Two very different surfaces meet at this site, and a binder has to satisfy both. One is a β-strand whose backbone offers hydrogen-bonding groups between greasy side chains. The other is a helix that presents an aromatic ring and aliphatic carbon next to acidic and basic groups. Oily side chains suit part of this surface, but any buried polar group needs a partner, and each charge must meet its opposite or stay in water.

The target is a bacterial GNAT family N-acetyltransferase, possibly one domain of it; such enzymes move an acetyl group from acetyl-CoA to an amine. Every structure and every change in affinity below is a computed inference, not an observation.

Target sequence: HHIIVNEIDEKIISSCVCVIIPNLTRNARSYAFIENVVTHADYRGMGYASECLNFAGEIAKKENCYKMMLLTGSKDESTLNFYKNAGYNCADKTAFIQWIK

The binder is a nanobody, numbered sequentially along the chain shown. Starting design: DVQLVESGGGLVQPGGSLRLSCAASGRTFRSLIMGWFRQAPGKAREFVVAITRSGKTDDAVSLEGRFTISRDNAKNTVYLQINSLRPEDTAVYYCASKFRILGASVADENYYIYWGQGTLVTVSS

The two are predicted to dock like this:
Amino acid sequence: HHIIVNEIDEKIISSCVCVIIPNLTRNARSYAFIENVVTHADYRGMGYASECLNFAGEIAKKENCYKMMLLTGSKDESTLNFYKNAGYNCADKTAFIQWIK
Amino acid sequence: DVQLVESGGGLVQPGGSLRLSCAASGRTFRSLIMGWFRQAPGKAREFVVAITRSGKTDDAVSLEGRFTISRDNAKNTVYLQINSLRPEDTAVYYCASKFRILGASVADENYYIYWGQGTLVTVSS
């Protein structure tokens, strides 16, 4: 796990978690799962989350990952467009969730 | 996207001094930990010194304080001042950077993702 922190003036303004997942398929290449993409409310819309995601992408490349993926609970068009503009598609996979009590 | 460009390398006599510069692209500089590494011919690349965003520095003990890092956030530039140069300081010097990763050492090369192409320092003997 890599907890990536974007700081300005010693304040954490954005962060994400990059999880490297071992894989037996795809010539045993790992893949990366991105979690907890957050940006401080006062700093949203300024590209800081994109900086964290781009850095996570470089980690994934260094770890020889063949893909990066994430899930979002947001239905907001602005959030969906953010990930689409970052190069993530939402058409190639279908996600299923089962909540456990 | 982060691009790093080193400059200031060259030929210098033993006992001399040299100042290396590393120019970083974009506003991400303010968020980055900046470090210098070096690789002497036939040797593994090694950590020299790093500076955090707040200005805290951390240097390799074996270099005896001869290497001083500083940063100019207004110019997106990091400097390495090298004093009392010795022939064994001959190496390619690399500027490198990363965002903070919780629990990672600033000396650990594996966490530096953005690298310059290097600048050669030759100390004639």

In the starting model, CDR3 did most of the work. The backbones of binder Arg100 and Leu102 hydrogen-bonded to those of target Val5 and Ile3, while binder Phe99 and Ile113 covered target Phe55 on the helix. From CDR1, binder Arg27 paired with target Glu51. Each variant below was built on the working design, meaning the best one so far, and its substitutions were kept only if predicted affinity rose.

## Variant 1: Arg100His

In CDR3, Arg100 was replaced by histidine. Predicted affinity fell. Arg100 had paired with the target strand in two ways: its backbone hydrogen-bonded to that of Val5, and its side chain formed a salt bridge with Glu7. The model could not place His100 with confidence, so neither link could be relied on. A likely reason is charge: histidine is shorter than arginine and mostly neutral near neutral pH, making it a weaker partner for Glu7. Arg100 stayed.

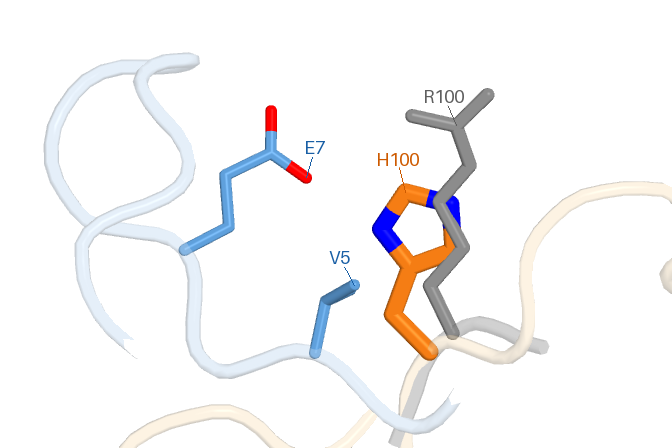
Close-up of Arg100His with target residues Val5 and Glu7; the old side chain is gray, the new one orange and the target's residues blue. Only one of the repeated predictions is pictured each time, with dashes for its possible hydrogen bonds; some don't hold up in repeat predictions, and the text doesn't count them.

## Variant 2: Asn110Tyr

Asn110, late in CDR3, became tyrosine. Predicted affinity rose by a large margin. Asn110 had offered only a hydrogen bond from its backbone to target Lys62. Tyr110 kept that bond, packed against His2, Lys62 and Glu63, and added a hydrogen bond to Glu63. Elsewhere, binder Tyr111 gained a hydrogen bond to His2, while Arg27 lost its salt bridge with Glu51. The gain probably reflects tyrosine's combination of a broad ring and a polar hydroxyl, which suits a patch that is itself part greasy, part charged. Tyr110 joined the working design.

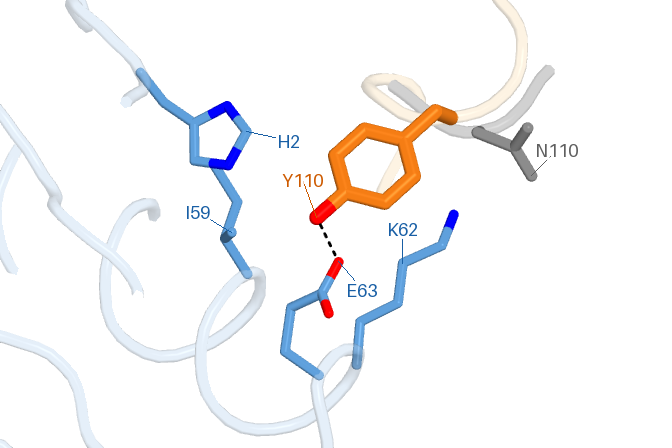
Close-up of Asn110Tyr with target residues His2, Ile59, Lys62 and Glu63.

## Variant 3: Ile101Leu/Leu102Lys

Two neighbors in the middle of CDR3 changed together: Ile101 to leucine and Leu102 to lysine. Predicted affinity dropped sharply. Ile101 had packed on target Ile3 and Ile4. Leu102 had packed on Ile3 and Val5, and its backbone was hydrogen-bonded to that of Ile3. Neither replacement could be placed with confidence. Lysine's charge is a poor match for the aliphatic side chains of Ile3 and Val5, which may explain part of the loss, but the pair cannot be separated. Both original residues stayed.

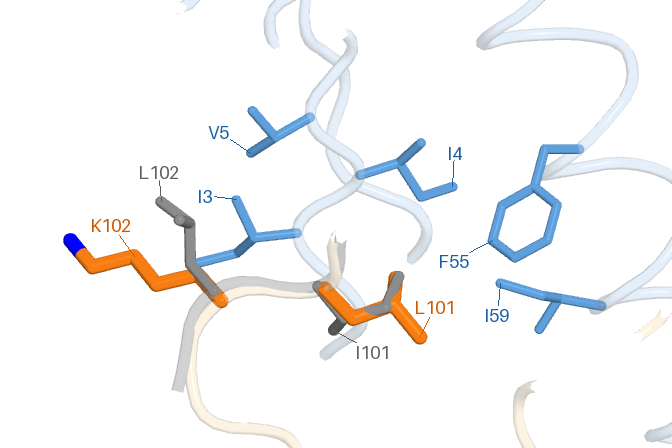
Close-up of Ile101Leu and Leu102Lys with target residues Ile3, Ile4, Val5, Phe55 and Ile59.

## Variant 4: Leu102Met/Tyr114Leu

Leu102 became methionine, and Tyr114, near the end of CDR3, became leucine. Predicted affinity fell. Met102 kept everything Leu102 had: the backbone pairing with target Ile3 and the packing on Ile3 and Val5. Leu114 held no steady contact, whereas Tyr114 had packed on Phe55. That lost contact is the most visible change, yet with two substitutions made at once it cannot be named as the cause. The working design was unchanged.

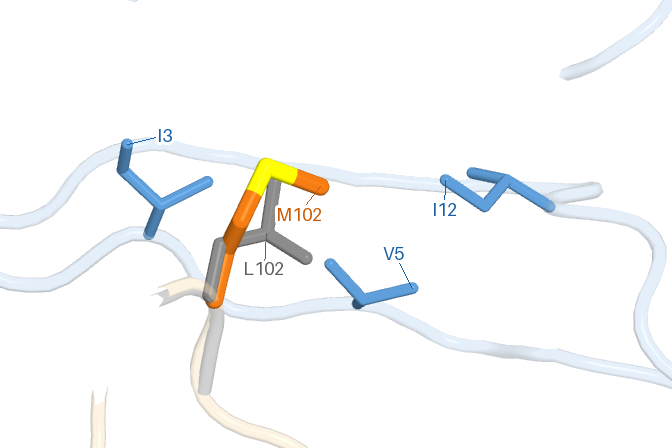
Close-up of Leu102Met with target residues Ile3, Val5 and Ile12.

## Variant 5: Tyr111Glu

Tyr111 in CDR3 was exchanged for glutamate. The result was a large fall in predicted affinity. Tyr111 had hydrogen-bonded to target His2 and packed on both His2 and Ile59. Glu111 made only marginal contact with His2 and Lys62. Nearby, Tyr110 lost its packing on Lys62, and binder Asp1 came close to target Glu58, a like charge. The simplest inference is that a small acidic chain cannot replace the aromatic surface that had covered His2 and Ile59. Tyr111 was retained.

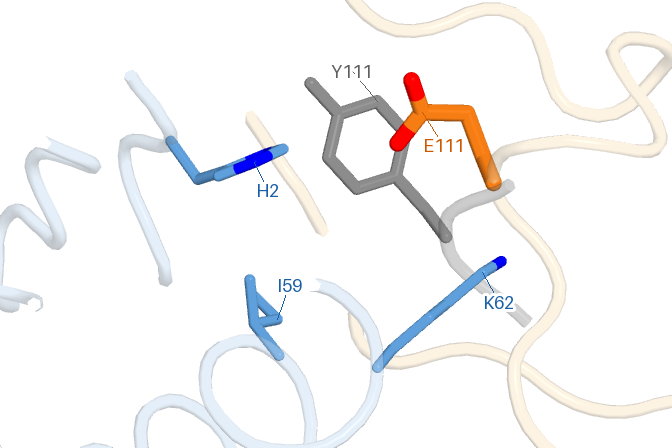
Close-up of Tyr111Glu with target residues His2, Ile59 and Lys62.

## Variant 6: Tyr114Phe

Tyr114 became phenylalanine, a change that removes only the hydroxyl. Predicted affinity was essentially unchanged. Tyr114 had packed on target Phe55; Phe114 did the same and also touched Glu58. The hydroxyl had no target hydrogen bond in the working design, which fits the flat result. Two CDR1 residues gained hydrogen bonds, Arg30 to the backbone of Met46 and Ser31 to Glu51, without a visible benefit. The substitution was not carried forward.

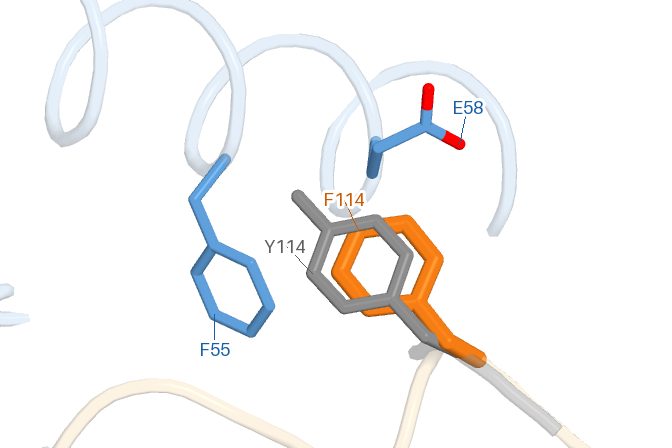
Close-up of Tyr114Phe with target residues Phe55 and Glu58.

## Variant 7: Thr28Arg/Ser54Leu

This variant paired Thr28Arg in CDR1 with Ser54Leu in CDR2. Predicted affinity fell, although the contacts looked richer. Thr28 had only packed on target Glu51. Arg28 formed a salt bridge with Glu51, packed on Tyr48 and hydrogen-bonded to the backbone of Met46. Leu54 packed on Glu10, which Ser54 had scarcely reached. The contacts do not explain the fall, and the two substitutions were not tested apart. It is a useful reminder that more contacts need not mean tighter predicted binding. Thr28 and Ser54 remained.

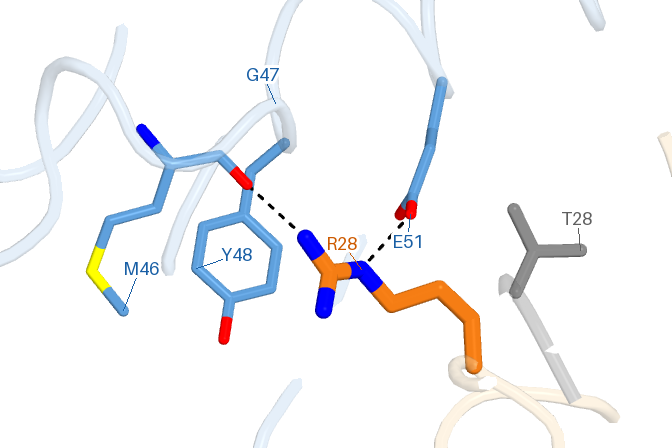
Close-up of Thr28Arg with target residues Met46, Gly47, Tyr48 and Glu51.

## Variant 8: Arg53Lys/Tyr111Leu

Arg53 in CDR2 became lysine while Tyr111 in CDR3 became leucine. Predicted affinity went down. Lys53 packed on target Glu7, where Arg53 had made only loose contact with Glu7, Ile8 and Asp9. Leu111 gave up the hydrogen bond to His2 and the packing on His2 and Ile59, keeping slight contact with His2 and Phe55. Leucine has neither a ring nor a hydroxyl, so the loss at 111 plausibly contributed, though the joint test leaves this open. Neither substitution was kept.

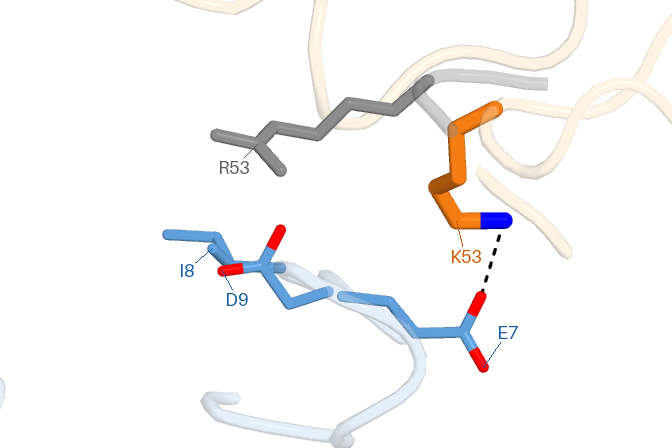
Close-up of Arg53Lys with target residues Glu7, Ile8 and Asp9.

## Variant 9: Lys98Arg/Ile101Val

Both substitutions fell in CDR3: Lys98 to arginine and Ile101 to valine. Predicted affinity rose. Arg98 packed on target Phe55 just as Lys98 had. Val101 moved its packing from Ile3 and Ile4 to His2. In CDR1, Arg30 gained a hydrogen bond to the backbone of Met46, and Ser31 gained one to Glu51. Both replacements are conservative, one keeping the positive charge and the other a branched aliphatic chain, but the contacts do not show which mattered. Arg98 and Val101 entered the working design together.

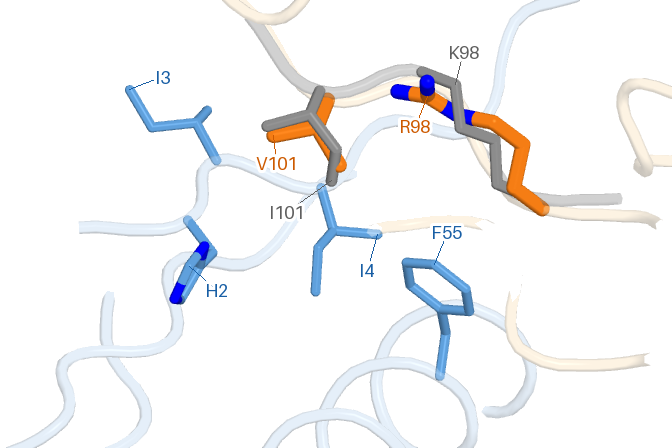
Close-up of Lys98Arg and Ile101Val with target residues His2, Ile3, Ile4 and Phe55.

## Variant 10: Leu102Ile/Tyr114Ser

Leu102 became isoleucine and Tyr114 became serine. Predicted affinity barely moved. Ile102 preserved the backbone pairing with target Ile3 and the packing on Ile3 and Val5, as expected from an aliphatic chain of the same size. Ser114 made no steady contact, whereas Tyr114 had packed on Glu58. Losing that contact therefore carried no clear penalty here, although a small effect at one position could have masked one at the other. The working design stood.

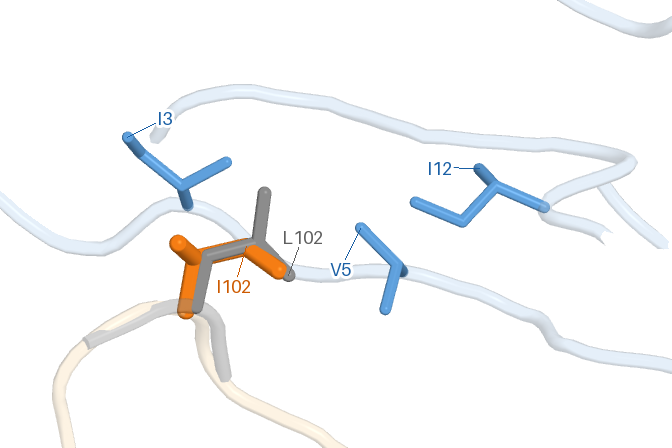
Close-up of Leu102Ile with target residues Ile3, Val5 and Ile12.

## Variant 11: Phe99Met/Ile113Leu

Two greasy CDR3 residues were replaced by others: Phe99 by methionine and Ile113 by leucine. Predicted affinity improved. Phe99 had packed on target Asn6, Glu51 and Phe55; Met99 kept those contacts and added Ile4 and Cys52. Leu113 held on to Phe55 and Glu58 and extended to Ile59 and Lys62. Methionine's flexible chain may adapt better to this mixed surface, but the gain belongs to the pair, since neither was tested alone. Both were carried forward.

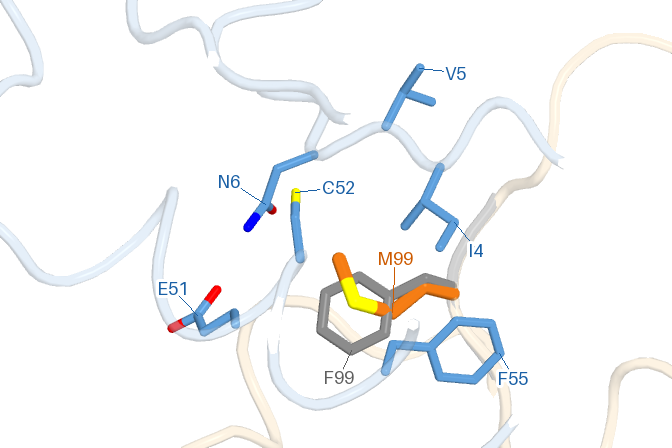
Close-up of Phe99Met with target residues Ile4, Val5, Asn6, Glu51, Cys52 and Phe55.

## Variant 12: Tyr114Arg

Tyr114 was replaced by arginine. Predicted affinity held about level. Tyr114 had packed on target Phe55 and Glu58; Arg114 instead formed a salt bridge with Glu58, and neighboring Tyr111 came to pack on Phe55. One kind of contact seems to have been traded for another, with charge pairing standing in for aromatic packing. Tyr114 stayed in the working design.

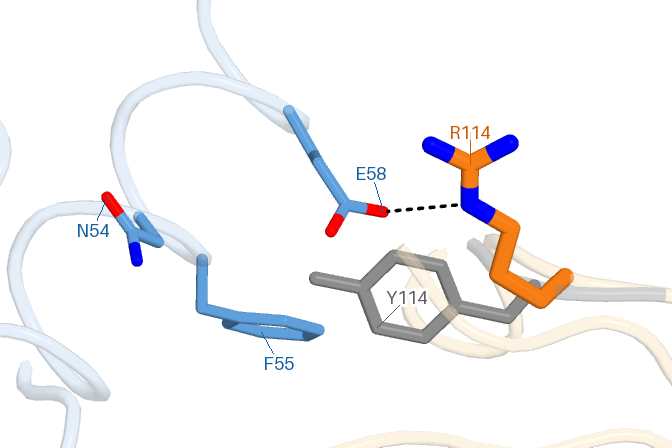
Close-up of Tyr114Arg with target residues Asn54, Phe55 and Glu58.

## Variant 13: Val101Ala/Tyr111Phe

Val101 was cut back to alanine, and Tyr111 lost its hydroxyl by becoming phenylalanine. Predicted affinity fell. Val101 had packed on target His2, while Ala101 only grazed Ile3 and Ile4. Phe111 still packed on His2 but lost the hydrogen bond to it and the packing on Ile59. Less greasy surface at 101 and a missing hydroxyl at 111 could each have contributed; the data do not divide the blame. Both original residues were kept.

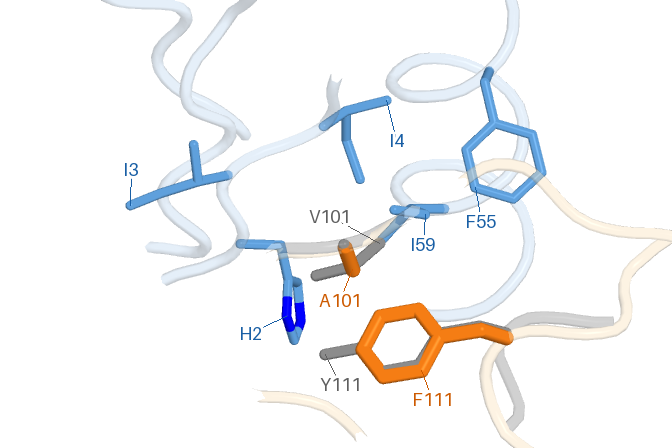
Close-up of Val101Ala and Tyr111Phe with target residues His2, Ile3, Ile4, Phe55 and Ile59.

## Variant 14: Arg27Asp/Leu113Phe

Arg27 in CDR1 became aspartate, reversing its charge, and Leu113 in CDR3 became phenylalanine. Predicted affinity was much the same. Arg27 had sat at the edge of target Glu51's reach, and so did Asp27. Phe113 packed on the same residues as Leu113: Phe55, Glu58, Ile59 and Lys62. Tyr111 gained packing on Phe55 as Tyr114 lost it. With the contacts so well preserved, a flat result is unsurprising. Nothing was carried forward.

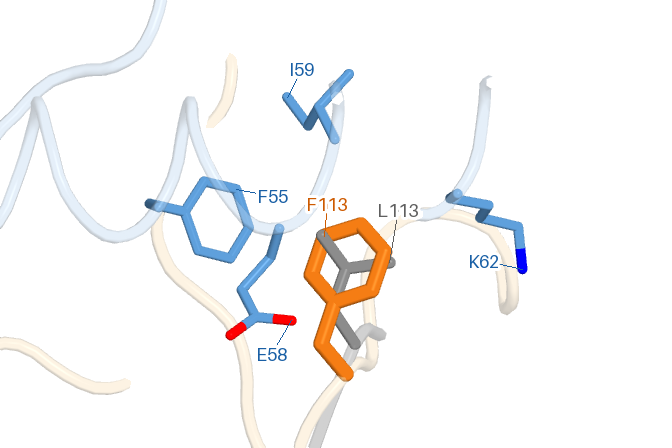
Close-up of Leu113Phe with target residues Phe55, Glu58, Ile59 and Lys62.

## Variant 15: Tyr111Gly/Leu113Tyr

Tyr111 was reduced to glycine, and Leu113 was enlarged to tyrosine. Predicted affinity fell steeply. Gly111 retained only a faint contact with target Phe55, losing the hydrogen bond to His2 and the packing on His2 and Ile59. Tyr113 covered the same four helix residues as Leu113. Leu102 also lost its packing on Ile12, and Tyr110 its packing on His2. Removing the whole side chain at 111 is the likelier source of the damage, but Tyr113 cannot be cleared. The working design did not change.

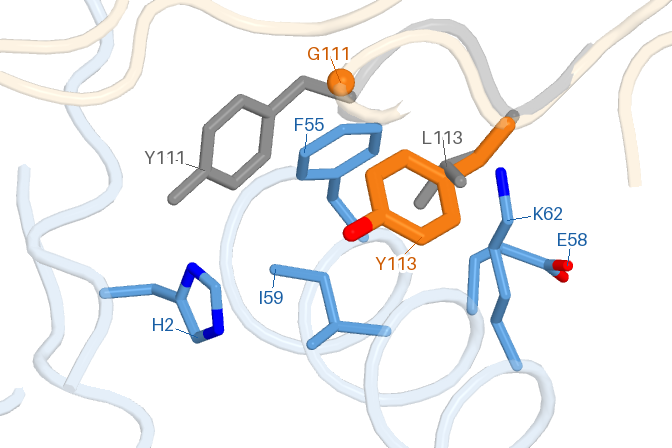
Close-up of Tyr111Gly and Leu113Tyr with target residues His2, Phe55, Glu58, Ile59 and Lys62.

## Variant 16: Leu113Phe

Here Leu113Phe was made alone. Predicted affinity showed no real change. Phe113 again packed on target Phe55, Glu58, Ile59 and Lys62, as Leu113 had, and packing on Phe55 again passed from Tyr114 to Tyr111. Either side chain apparently offers enough greasy surface for this stretch of helix. Leu113 remained.

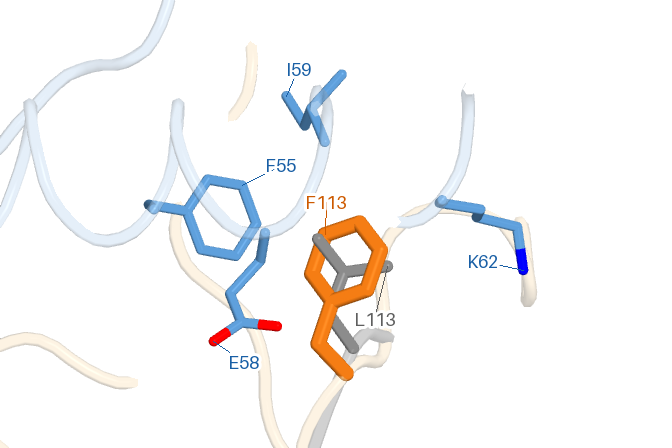
Close-up of Leu113Phe with target residues Phe55, Glu58, Ile59 and Lys62.

## Variant 17: Met99Gln/Leu113Thr

Two greasy CDR3 side chains gave way to polar ones: Met99 to glutamine and Leu113 to threonine. Predicted affinity fell by a large margin. Met99 had packed on target Ile4, Asn6, Glu51, Cys52 and Phe55; Gln99 kept only Phe55. Thr113 kept Phe55 and Glu58 but lost Ile59 and Lys62. Ser31 also lost its hydrogen bond to Asn6. Polar chains probably cover this greasy surface poorly, though the shares of the two positions are unknown. Met99 and Leu113 stayed.

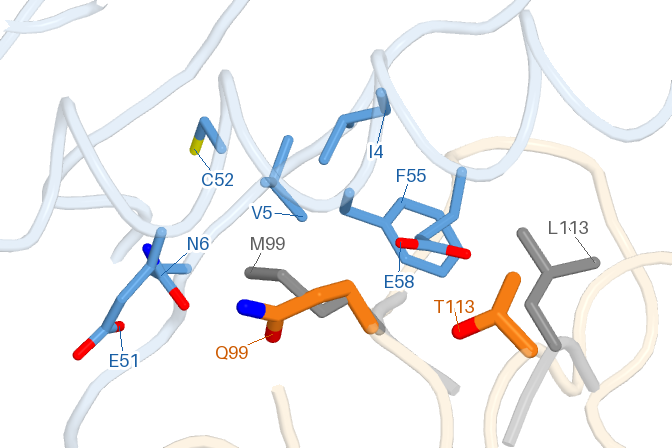
Close-up of Met99Gln and Leu113Thr with target residues Ile4, Val5, Asn6, Glu51, Cys52, Phe55 and Glu58.

## Variant 18: Arg27Asp

Arg27Asp was made alone in CDR1. Predicted affinity stayed about where it was. Both side chains lay at the margin of contact with target Glu51, and the only listed loss was Met99's packing on Asn6. At such a distance, even a reversed charge seems to count for little. Arg27 was kept.

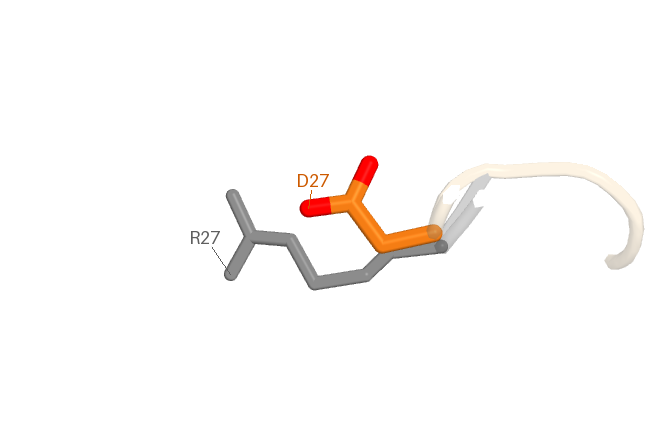
Close-up of Arg27Asp, with no target residue close enough to be drawn.

## The best design

The best design was the working design set by variant 11. It carries Lys98Arg, Phe99Met, Ile101Val, Asn110Tyr and Ile113Leu, and its predicted affinity is far above that of the start.

Final design: DVQLVESGGGLVQPGGSLRLSCAASGRTFRSLIMGWFRQAPGKAREFVVAITRSGKTDDAVSLEGRFTISRDNAKNTVYLQINSLRPEDTAVYYCASRMRVLGASVADEYYYLYWGQGTLVTVSS

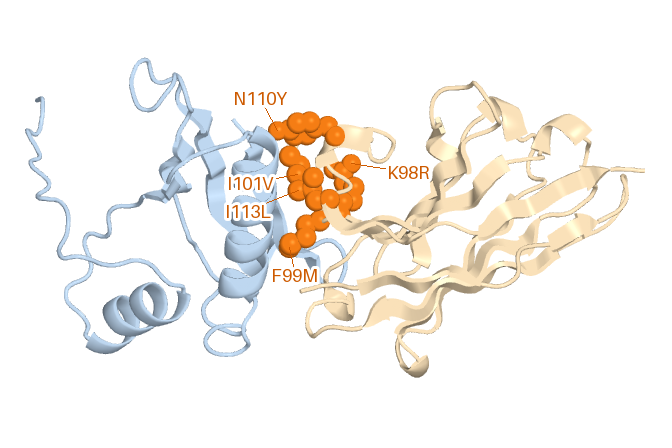
The whole final complex, with the target pale blue, the binder pale orange and the side chains that differ from the start shown as orange spheres.

## What this target wants from a binder

The predictions favor a CDR3 that pairs with the target strand and covers the neighboring helix. Position 110 gives the clearest lesson: tyrosine, tested alone, brought a large gain beside His2, Lys62 and Glu63. Position 111 also favors tyrosine. Glutamate alone was very costly, and leucine, phenylalanine and glycine each appeared in weaker variants, though always with a second substitution.

At 100, arginine suits Glu7, and histidine was worse. At 102, an aliphatic chain fits against Ile3 and Val5; isoleucine was tolerated, while lysine appeared in a sharply weaker pair. Position 101 seems to want a branched aliphatic residue, with valine part of an improved pair and alanine part of a weaker one.

Facing the helix, 99 and 113 favor greasy side chains. Methionine and leucine arrived together in an improvement, phenylalanine served equally well at 113, and the polar pair did badly. At 98, arginine is a reasonable choice, but its own effect is unproven. Position 114 is forgiving: phenylalanine and arginine each matched tyrosine, and only the pair containing leucine did worse.

In CDR1, Arg30 pairs with Glu51 in the final model but was never varied, so its importance is untested. Position 27 hardly matters, and adding arginine at 28 along with leucine at 54 did not help, despite the new contacts. Above all, the predictions advise against putting charged or polar groups where the strand and helix are greasy, and against giving up the tyrosine beside His2.